A nanobody against a Rhodobacterales response regulator

How does a small protein hold on to a surface that is partly oily and partly charged? Our target is a response regulator from Rhodobacterales, possibly just one domain of it, and the site is a patch of helices and loops where leucine, methionine and alanine lie among glutamates and arginines. Covering nonpolar groups releases ordered water, but covering a charge is costly unless it finds a partner. Every structure and outcome here is computed, and none is measured in an assay.

The target sequence: MGDNVNILLLEDDEIDAEEVTRALRRRQIDHPLHVARDGLEGLAWLRGEGGANKLAPPHLILLDINMPRMNGIEFLEALRADDHLRRSVVFMLTTSNSEEDKRLAYGLNAAGYLLKSGRSDLNGGFESLIDSYLRTVALPN

The starting nanobody: QVQLQESGGGLVQPGGSLRLSCAASGTSASIKSMGWYRQAPGKERELVASIFERGYTAYAESVEGRFTISRDNVKNTLYLQMNSLKPEDTAMYYCRDYRTGSWGQGTQVTVSS

Folding the sequences together gives this model.
């Protein structure tokens, strides 16, 4: 049912991206994972711009806010503005604990707002939520 | 709430130009992230151009190089400069504020010889 889900991680920090990847793999989340370093690169993946690497639905997007060029809020705005991408499921996965960022993300229909804070050595972190979500929820195409 | 009013549409010959305006007003009139959409008869509405808070712009492939989105934060007005117009650009054009989700009522652009 959730087979063939493509995960797109938007994260500009290589160390953070590697940590997220390892956390997902530790949970046996073996779906294809693609990393984009900013919002423009993320859109290019989703739209297939610049060649053969279009990321087909169903997909799940893990989105950091603080990125160069196009940040996570701007990326989310771009997603919702695009009639082909506006239904994409987005979890914020960010260090920002700003109430304004949270309000903006949910106002743009983020599915959740997950903090990257120091819970990486606990089995109740963001990867547990993502695992349960992928096992139980039907994603839009 | 933001209210949006488009203007500048009309009838133009192929190869011509038009400039659309979208005036924003209301309690949060400061424009940040906005876009232009169009809907041709019998077709779904499609995104034409976007401008984001930090000034980044993006265009549909079909209009890139011919259309330019811009804004004037003093007048709270979004613009779409349309050059080298083609018959396939014929549509009702709408502006949208991304943060509130508000739409304008539209302005008709007709490109016909």
């Amino acid at each position: 049912m959730g087979d063939n889900v493509n995960i797109l991680l938007l994260e500009d920090d290589e160390i953070d991206a590697e940590e997220v990847t390892r956390a997902l793999r530790r949970r046996q989340i073996d779906h294809p994972l693609h990393v984009a370093r900013d919002g423009l690169e993320g859109l290019a993946w989703l739209r297939g711009e610049g060649g053969a690497n279009k990321l087909a639905p169903p997909h799940l997007i893990l989105l950091d806010i603080n990125m160069p060029r196009m940040n996570g809020i701007e990326f989310l705005e771009a997603l919702r503005a695009d009639d082909h991408l506006r239904r994409s499921v987005v979890f914020m996965l960010t260090t920002s604990n700003s109430e304004e960022d949270k309000r903006l993300a949910y106002g743009l229909n983020a599915a959740g707002y997950l903090l990257k804070s120091g819970r990486s050595d606990l089995n109740g972190g963001f990867e547990s939520l993502i695992d349960s979500y992928l096992r139980t929820v039907a994603l839009p195409n | 709430q933001v209210q949006l009013q488009e203007s500048g549409g009309g009838l133009v010959q192929p190869g011509g130009s038009l400039r659309l305006s979208c005036a924003a007003s209301g309690t949060s009139a400061s424009i940040k992230s906005m876009g232009w959409y169009r809907q041709a008869p019998g077709k779904e509405r499609e995104l034409v151009a976007s401008i984001f808070e930090r000034g980044y712009t993006a265009y549909a492939e079909s209009v890139e190089g011919r259309f330019t989105i811009s804004r004037d934060n003093v007048k709270n007005t979004l613009y779409l400069q349309m050059n080298s117009l083609k018959p396939e650009d014929t549509a009702m054009y709408y502006c949208r504020d991304y943060r509130t989700g508000s739409w304008g009522q539209g302005t008709q652009v007709t490109v016909s010889s």

Numbering runs sequentially along each chain, without an antibody scheme. At the outset, the binder's Ser33 in CDR1 hydrogen bonds to the target's Glu77, and its framework Tyr37 to the backbone of the target's Ala81. CDR2 contributes Phe52, Arg54 and Tyr56, and CDR3 contributes Tyr98 and Arg99. Each step changes the current lead, the best design so far, and is compared with it.

We begin with F52H and Y56W, and the variant ranks far lower. The binder's Phe52 lies across the target's Met70, Glu74, Glu77 and Ala78, and Tyr56 also touches Met70. The variant has no reliable placement on the target. A smaller, more polar histidine may cover the patch poorly, or tryptophan may be too bulky, but we cannot separate the two.

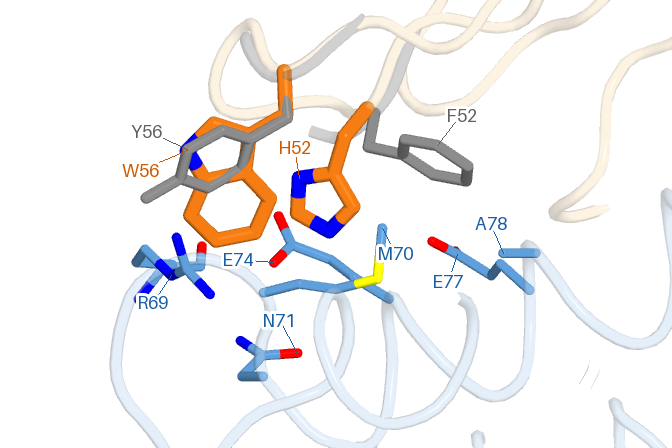
F52H and Y56W overlaid on the lead's pose near target Met70, Glu74 and Glu77, with old side chains gray, new ones orange and target residues blue. Dashes in these pictures mark polar contacts in a single prediction; the discussion ignores those that don't recur across predictions.

Next come S33K and Y98D, giving a much poorer predicted binder. Ser33 loses its small hydroxyl partner group for the target's Glu77, and Tyr98 loses the ring that rests on Glu77 and Ala81. No convincing complex emerges. Aspartate could be repelled by the glutamate, while lysine, despite its suitable charge, may be too long.

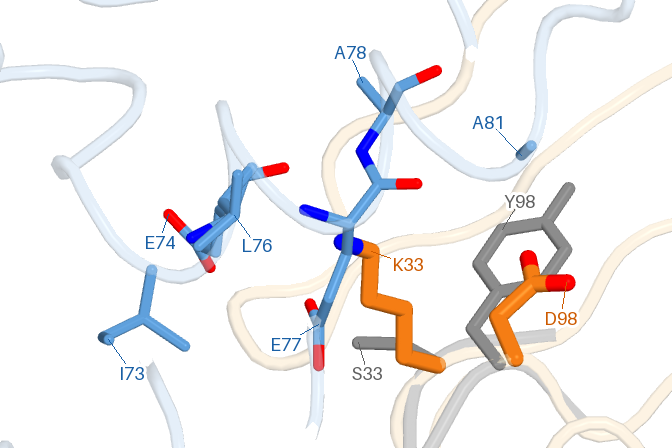
S33K and Y98D overlaid on the lead's pose beside target Glu74, Glu77 and Ala81.

The pairing of S33Q with F52P is predicted to be strongly deleterious. Glutamine could still hydrogen bond to the target's Glu77, but it is longer than serine. Proline removes the ring over Met70 and Ala78 and constrains the CDR2 backbone. Either might explain why the binding geometry becomes uncertain.

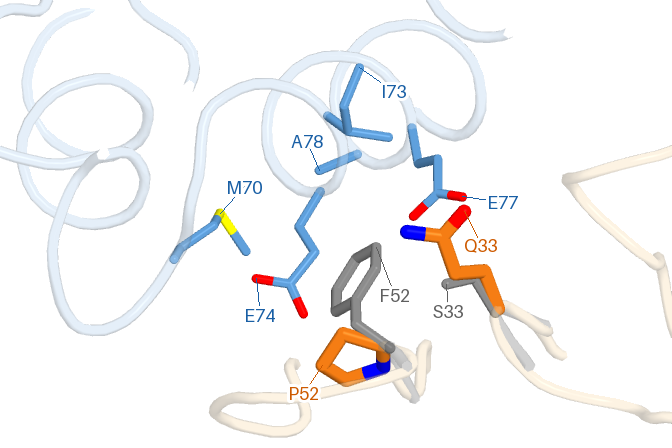
S33Q and F52P overlaid on the lead's pose near target Met70, Glu77 and Ala78.

With R54G and Y56L, the design ranks far lower. Look at what the binder's Arg54 does: it forms a salt bridge with the target's Glu74, hydrogen bonds to the backbone of Arg69 and leans on Asn71, while its own backbone bonds to Glu74 too. Glycine gives up the entire side chain, a plausible reason that no dependable pose is found, although the residue facing Met70 changes as well.

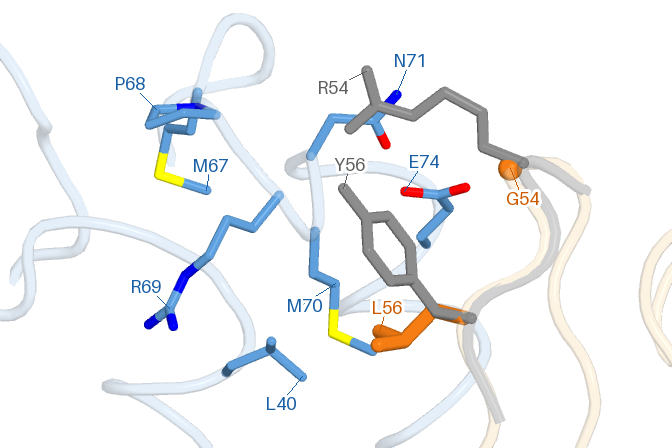
R54G and Y56L overlaid on the lead's pose by target Arg69, Met70, Asn71 and Glu74.

Now a single change, R99N, which is predicted to be highly deleterious. The binder's Arg99 pairs with the target's Glu77 and lies against Leu104. Asparagine is short and uncharged, so it probably does neither job, and the nanobody no longer settles into a clear position.

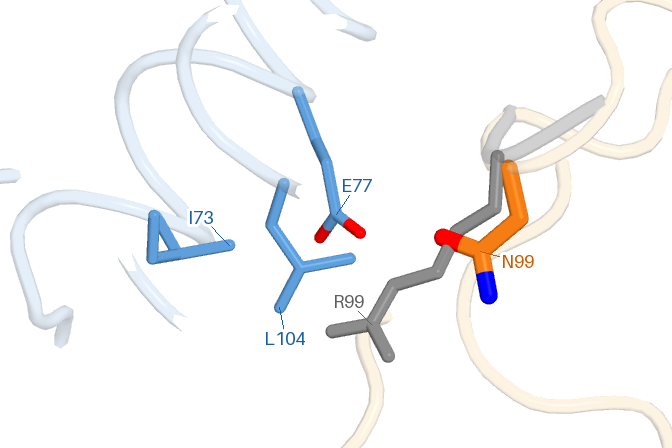
R99N overlaid on the lead's pose near target Glu77 and Leu104.

Combining F52Y with Y56I gives a better predicted binder. Tyr52 keeps the phenylalanine's contacts with the target's Met70, Glu74, Glu77 and Ala78. Ile56 still touches Met70 and now also meets Leu40 and Arg69. A branched aliphatic group may fit this nonpolar corner more closely than a flat ring, though the added hydroxyl at 52 could contribute too. Both changes enter the current lead.

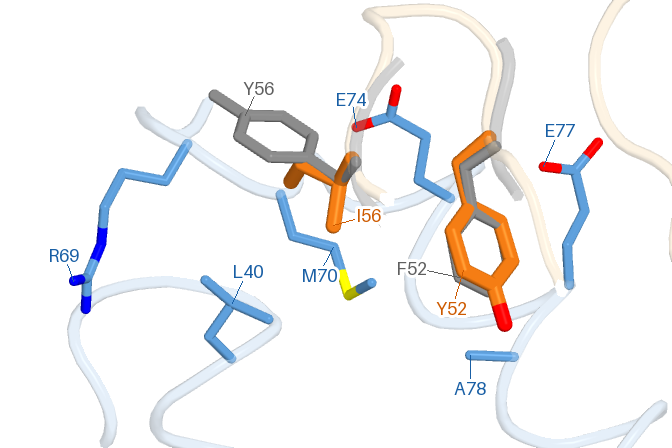
F52Y and Y56I beside target Leu40, Arg69, Met70 and Glu74.

On that background we try R99Y, and it ranks much lower. Tyrosine has the size to cover a leucine and can donate a hydrogen bond, but it cannot replace the salt bridge to the target's Glu77. With no trustworthy pose resulting, bulk alone appears insufficient.

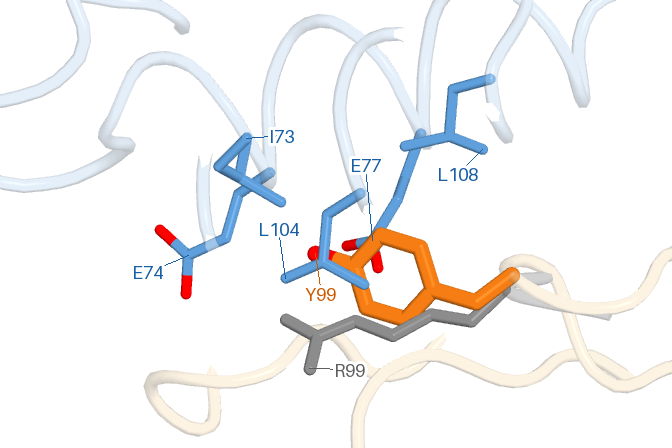
R99Y overlaid on the lead's pose near target Glu77, Leu104 and Leu108.

R99V, in turn, makes a far poorer predicted binder. Valine is nonpolar like the target's Leu104, but it is short and offers Glu77 nothing, and the placement is again unresolved. Polar, aromatic and aliphatic replacements have now fared alike, which suggests that the position needs arginine's positive charge, probably together with its reach.

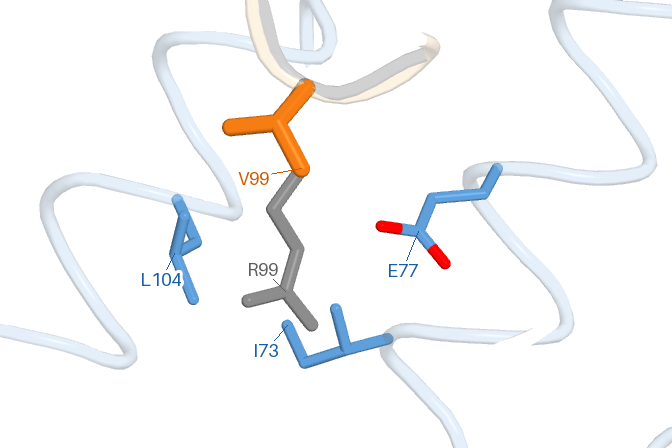
R99V overlaid on the lead's pose beside target Ile73, Glu77 and Leu104.

We turn to A58E in CDR2, and it is predicted to be beneficial. The alanine has no consistent contact with the target, whereas Glu58 forms a salt bridge with the target's Arg47. Since this is the only change, the gain is its own, most likely because it supplies a partner for a charge that the alanine could not reach. Glu58 joins Tyr52 and Ile56 in the current lead.

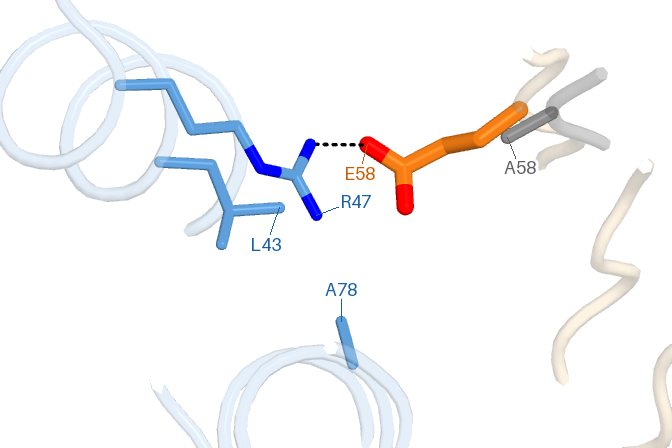
A58E near target Leu43, Arg47 and Ala78.

R54N together with G101M ranks far lower. In this lead, Arg54 hydrogen bonds to the backbone of the target's Met67 as well as Arg69, and still pairs with Glu74. The binder's Gly101 has no lasting target contact. The variant cannot be placed with confidence, perhaps because asparagine lacks the length and charge to span those groups, though replacing a glycine could also disturb CDR3.

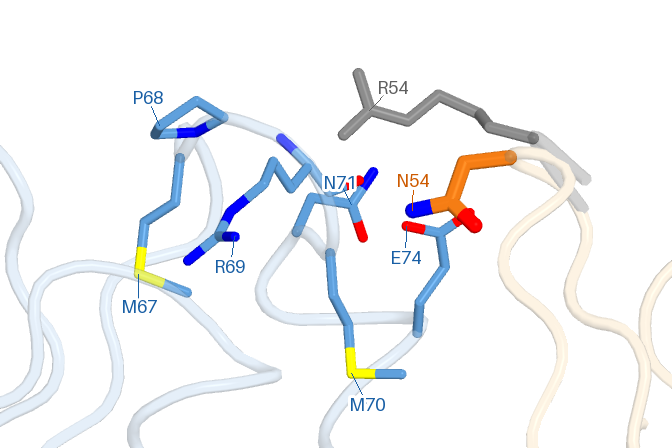
R54N overlaid on the lead's pose by target Met67, Arg69 and Glu74.

The change I56L is predicted to be neutral. In the current lead Ile56 touches the target's Arg69 and Met70, while leucine touches Leu40 and Met70. The corner seems to accept either branching pattern, and Ile56 stays. This also points to the loss of Arg54 as the likelier trouble in the earlier R54G and Y56L pair, although the background differs.

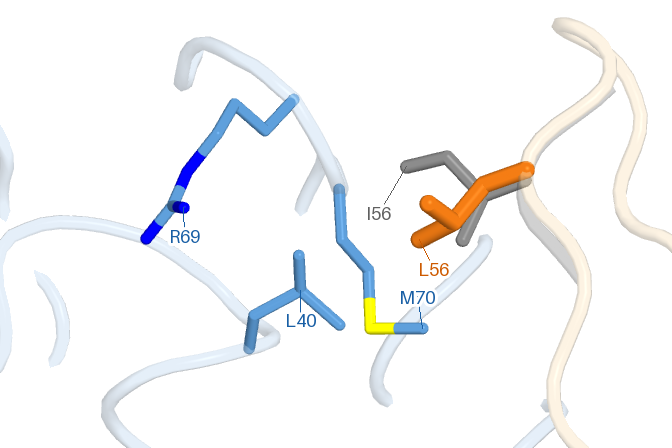
I56L beside target Leu40, Arg69 and Met70.

With Y98N we get a much poorer predicted binder. Tyr98 rests on the target's Ala81, but asparagine only grazes Glu77, Ala81 and Leu108. The binder's neighboring residues adjust: Arg96 comes against Ala81, and Arg99 packs against Glu77 while leaving Leu104. The ring probably both covers Ala81 and helps position CDR3, and the new contacts do not make up for it.

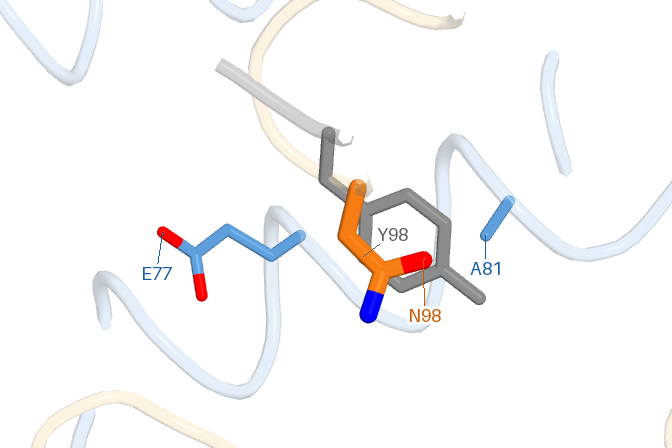
Y98N near target Glu77 and Ala81.

The double change S33D and R54N is predicted to be severely deleterious. It puts a carboxylate where Ser33 bonds to the target's Glu77 and removes the positive partner of Glu74. Both make the binder more negative opposite an acidic helix, which may be why no credible complex forms.

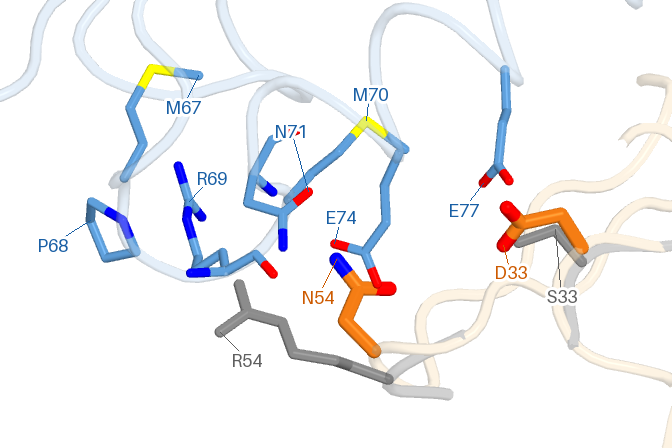
S33D and R54N overlaid on the lead's pose near target Arg69, Glu74 and Glu77.

Then R54D and I56D, which rank far lower. The first reverses the charge facing the target's Glu74. The second replaces the hydrocarbon against Met70 and Arg69 with a carboxylate. The pose is undetermined, and repulsion and lost nonpolar packing are both reasonable explanations.

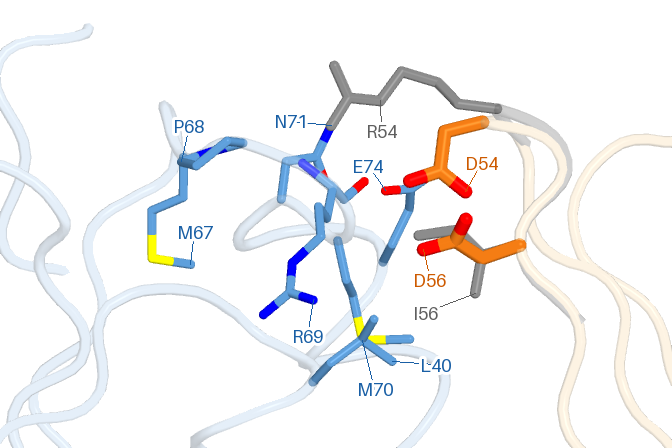
R54D and I56D overlaid on the lead's pose by target Arg69, Met70 and Glu74.

Consider E53R, which yields a poorer predicted binder. The binder's Glu53 only brushes the target's Glu74. Arg53 lies against Glu77 and forms a salt bridge with it, but Arg99 loses both its own bridge to Glu77 and its contact with Leu104. The two arginines appear to compete for one carboxylate, so a new salt bridge has to be weighed against what it displaces.

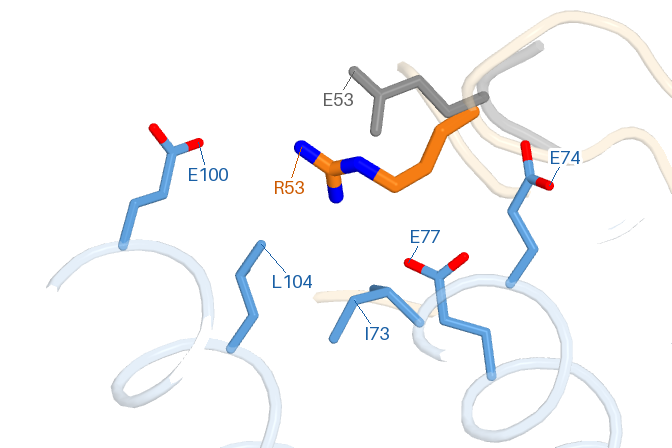
E53R near target Glu74, Glu77 and Leu104.

Y52D with E58S is predicted to be strongly deleterious. Aspartate replaces the ring over the target's Met70 and Ala78 and brings negative charge close to Glu74 and Glu77, while serine gives up the salt bridge to Arg47. No stable placement is predicted. Earlier designs held a pose without Glu58, so the change at 52 is the stronger suspect, though it is not isolated.

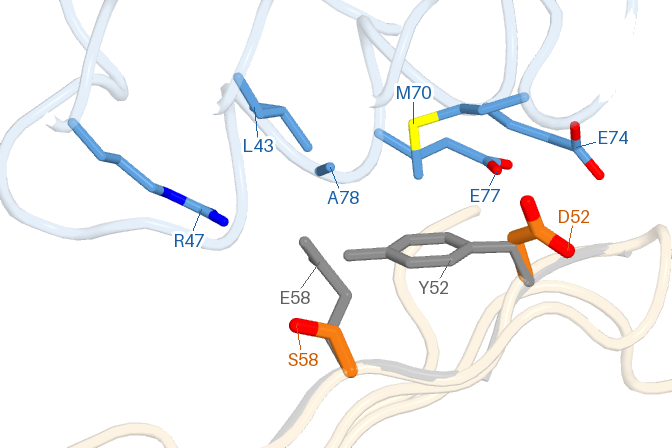
Y52D and E58S overlaid on the lead's pose near target Arg47, Met70, Glu74 and Glu77.

In CDR1, I31V ranks about the same. Neither side chain keeps in contact with the target, so trimming a methyl group presumably leaves the interface alone. The current lead retains Ile31.

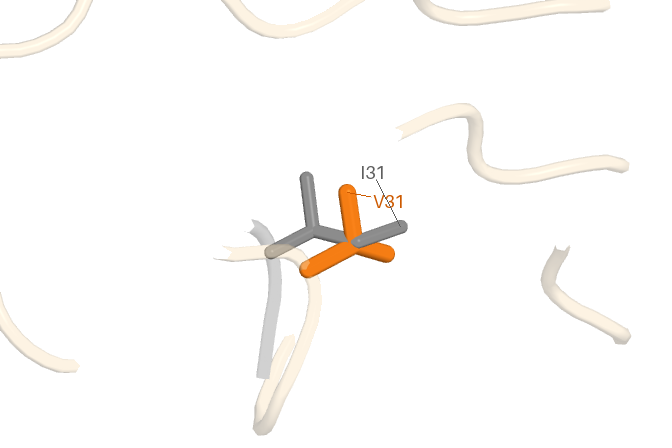
I31V, with no target residue near enough to be drawn.

Pairing R54N with E58F gives a far poorer predicted binder. It removes the side chains that form salt bridges with the target's Glu74 and Arg47, and the variant has no well-defined pose. Every design lacking Arg54 has dropped sharply, which suggests that it matters, although each has carried a second change.

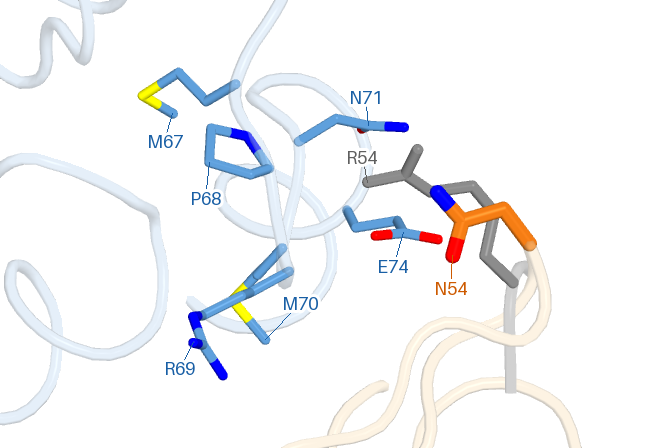
R54N near target Met67, Arg69, Asn71 and Glu74.

The best design overall carries F52Y, Y56I and A58E. It ranks far higher than the starting nanobody, and its interface is predicted with confidence.

Its sequence: QVQLQESGGGLVQPGGSLRLSCAASGTSASIKSMGWYRQAPGKERELVASIYERGITEYAESVEGRFTISRDNVKNTLYLQMNSLKPEDTAMYYCRDYRTGSWGQGTQVTVSS

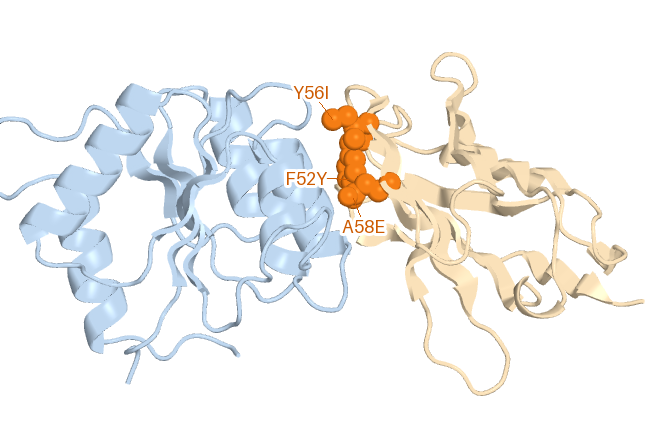
The whole final complex, with the target pale blue, the binder pale orange and side chains that differ from the start as orange spheres.

So what does this target want? The predictions favor positive partners for its acidic helix: the binder's Arg99 for Glu77, with packing on Leu104, and, on less direct evidence, Arg54 for Glu74 and the backbone of the nearby loop. They favor an aromatic ring at binder position 52 over the target's Met70 and Ala78, tyrosine at 98 on Ala81, isoleucine or leucine at 56 against Met70, and glutamate at 58 to meet Arg47. The binder's Ser33 and Tyr37 keep their hydrogen bonds to Glu77 and the Ala81 backbone, though Ser33 is only varied in pairs and Tyr37 is untested.

The predictions argue against uncharged replacements for either interface arginine, against shrinking the rings at 52 and 98, and against an extra arginine at 53 that competes for Glu77. With the caution that paired changes require, they also disfavor acids facing the target's Glu74, Glu77 or Met70. The favored binder covers the nonpolar patches and gives each of these target charges a well-placed partner.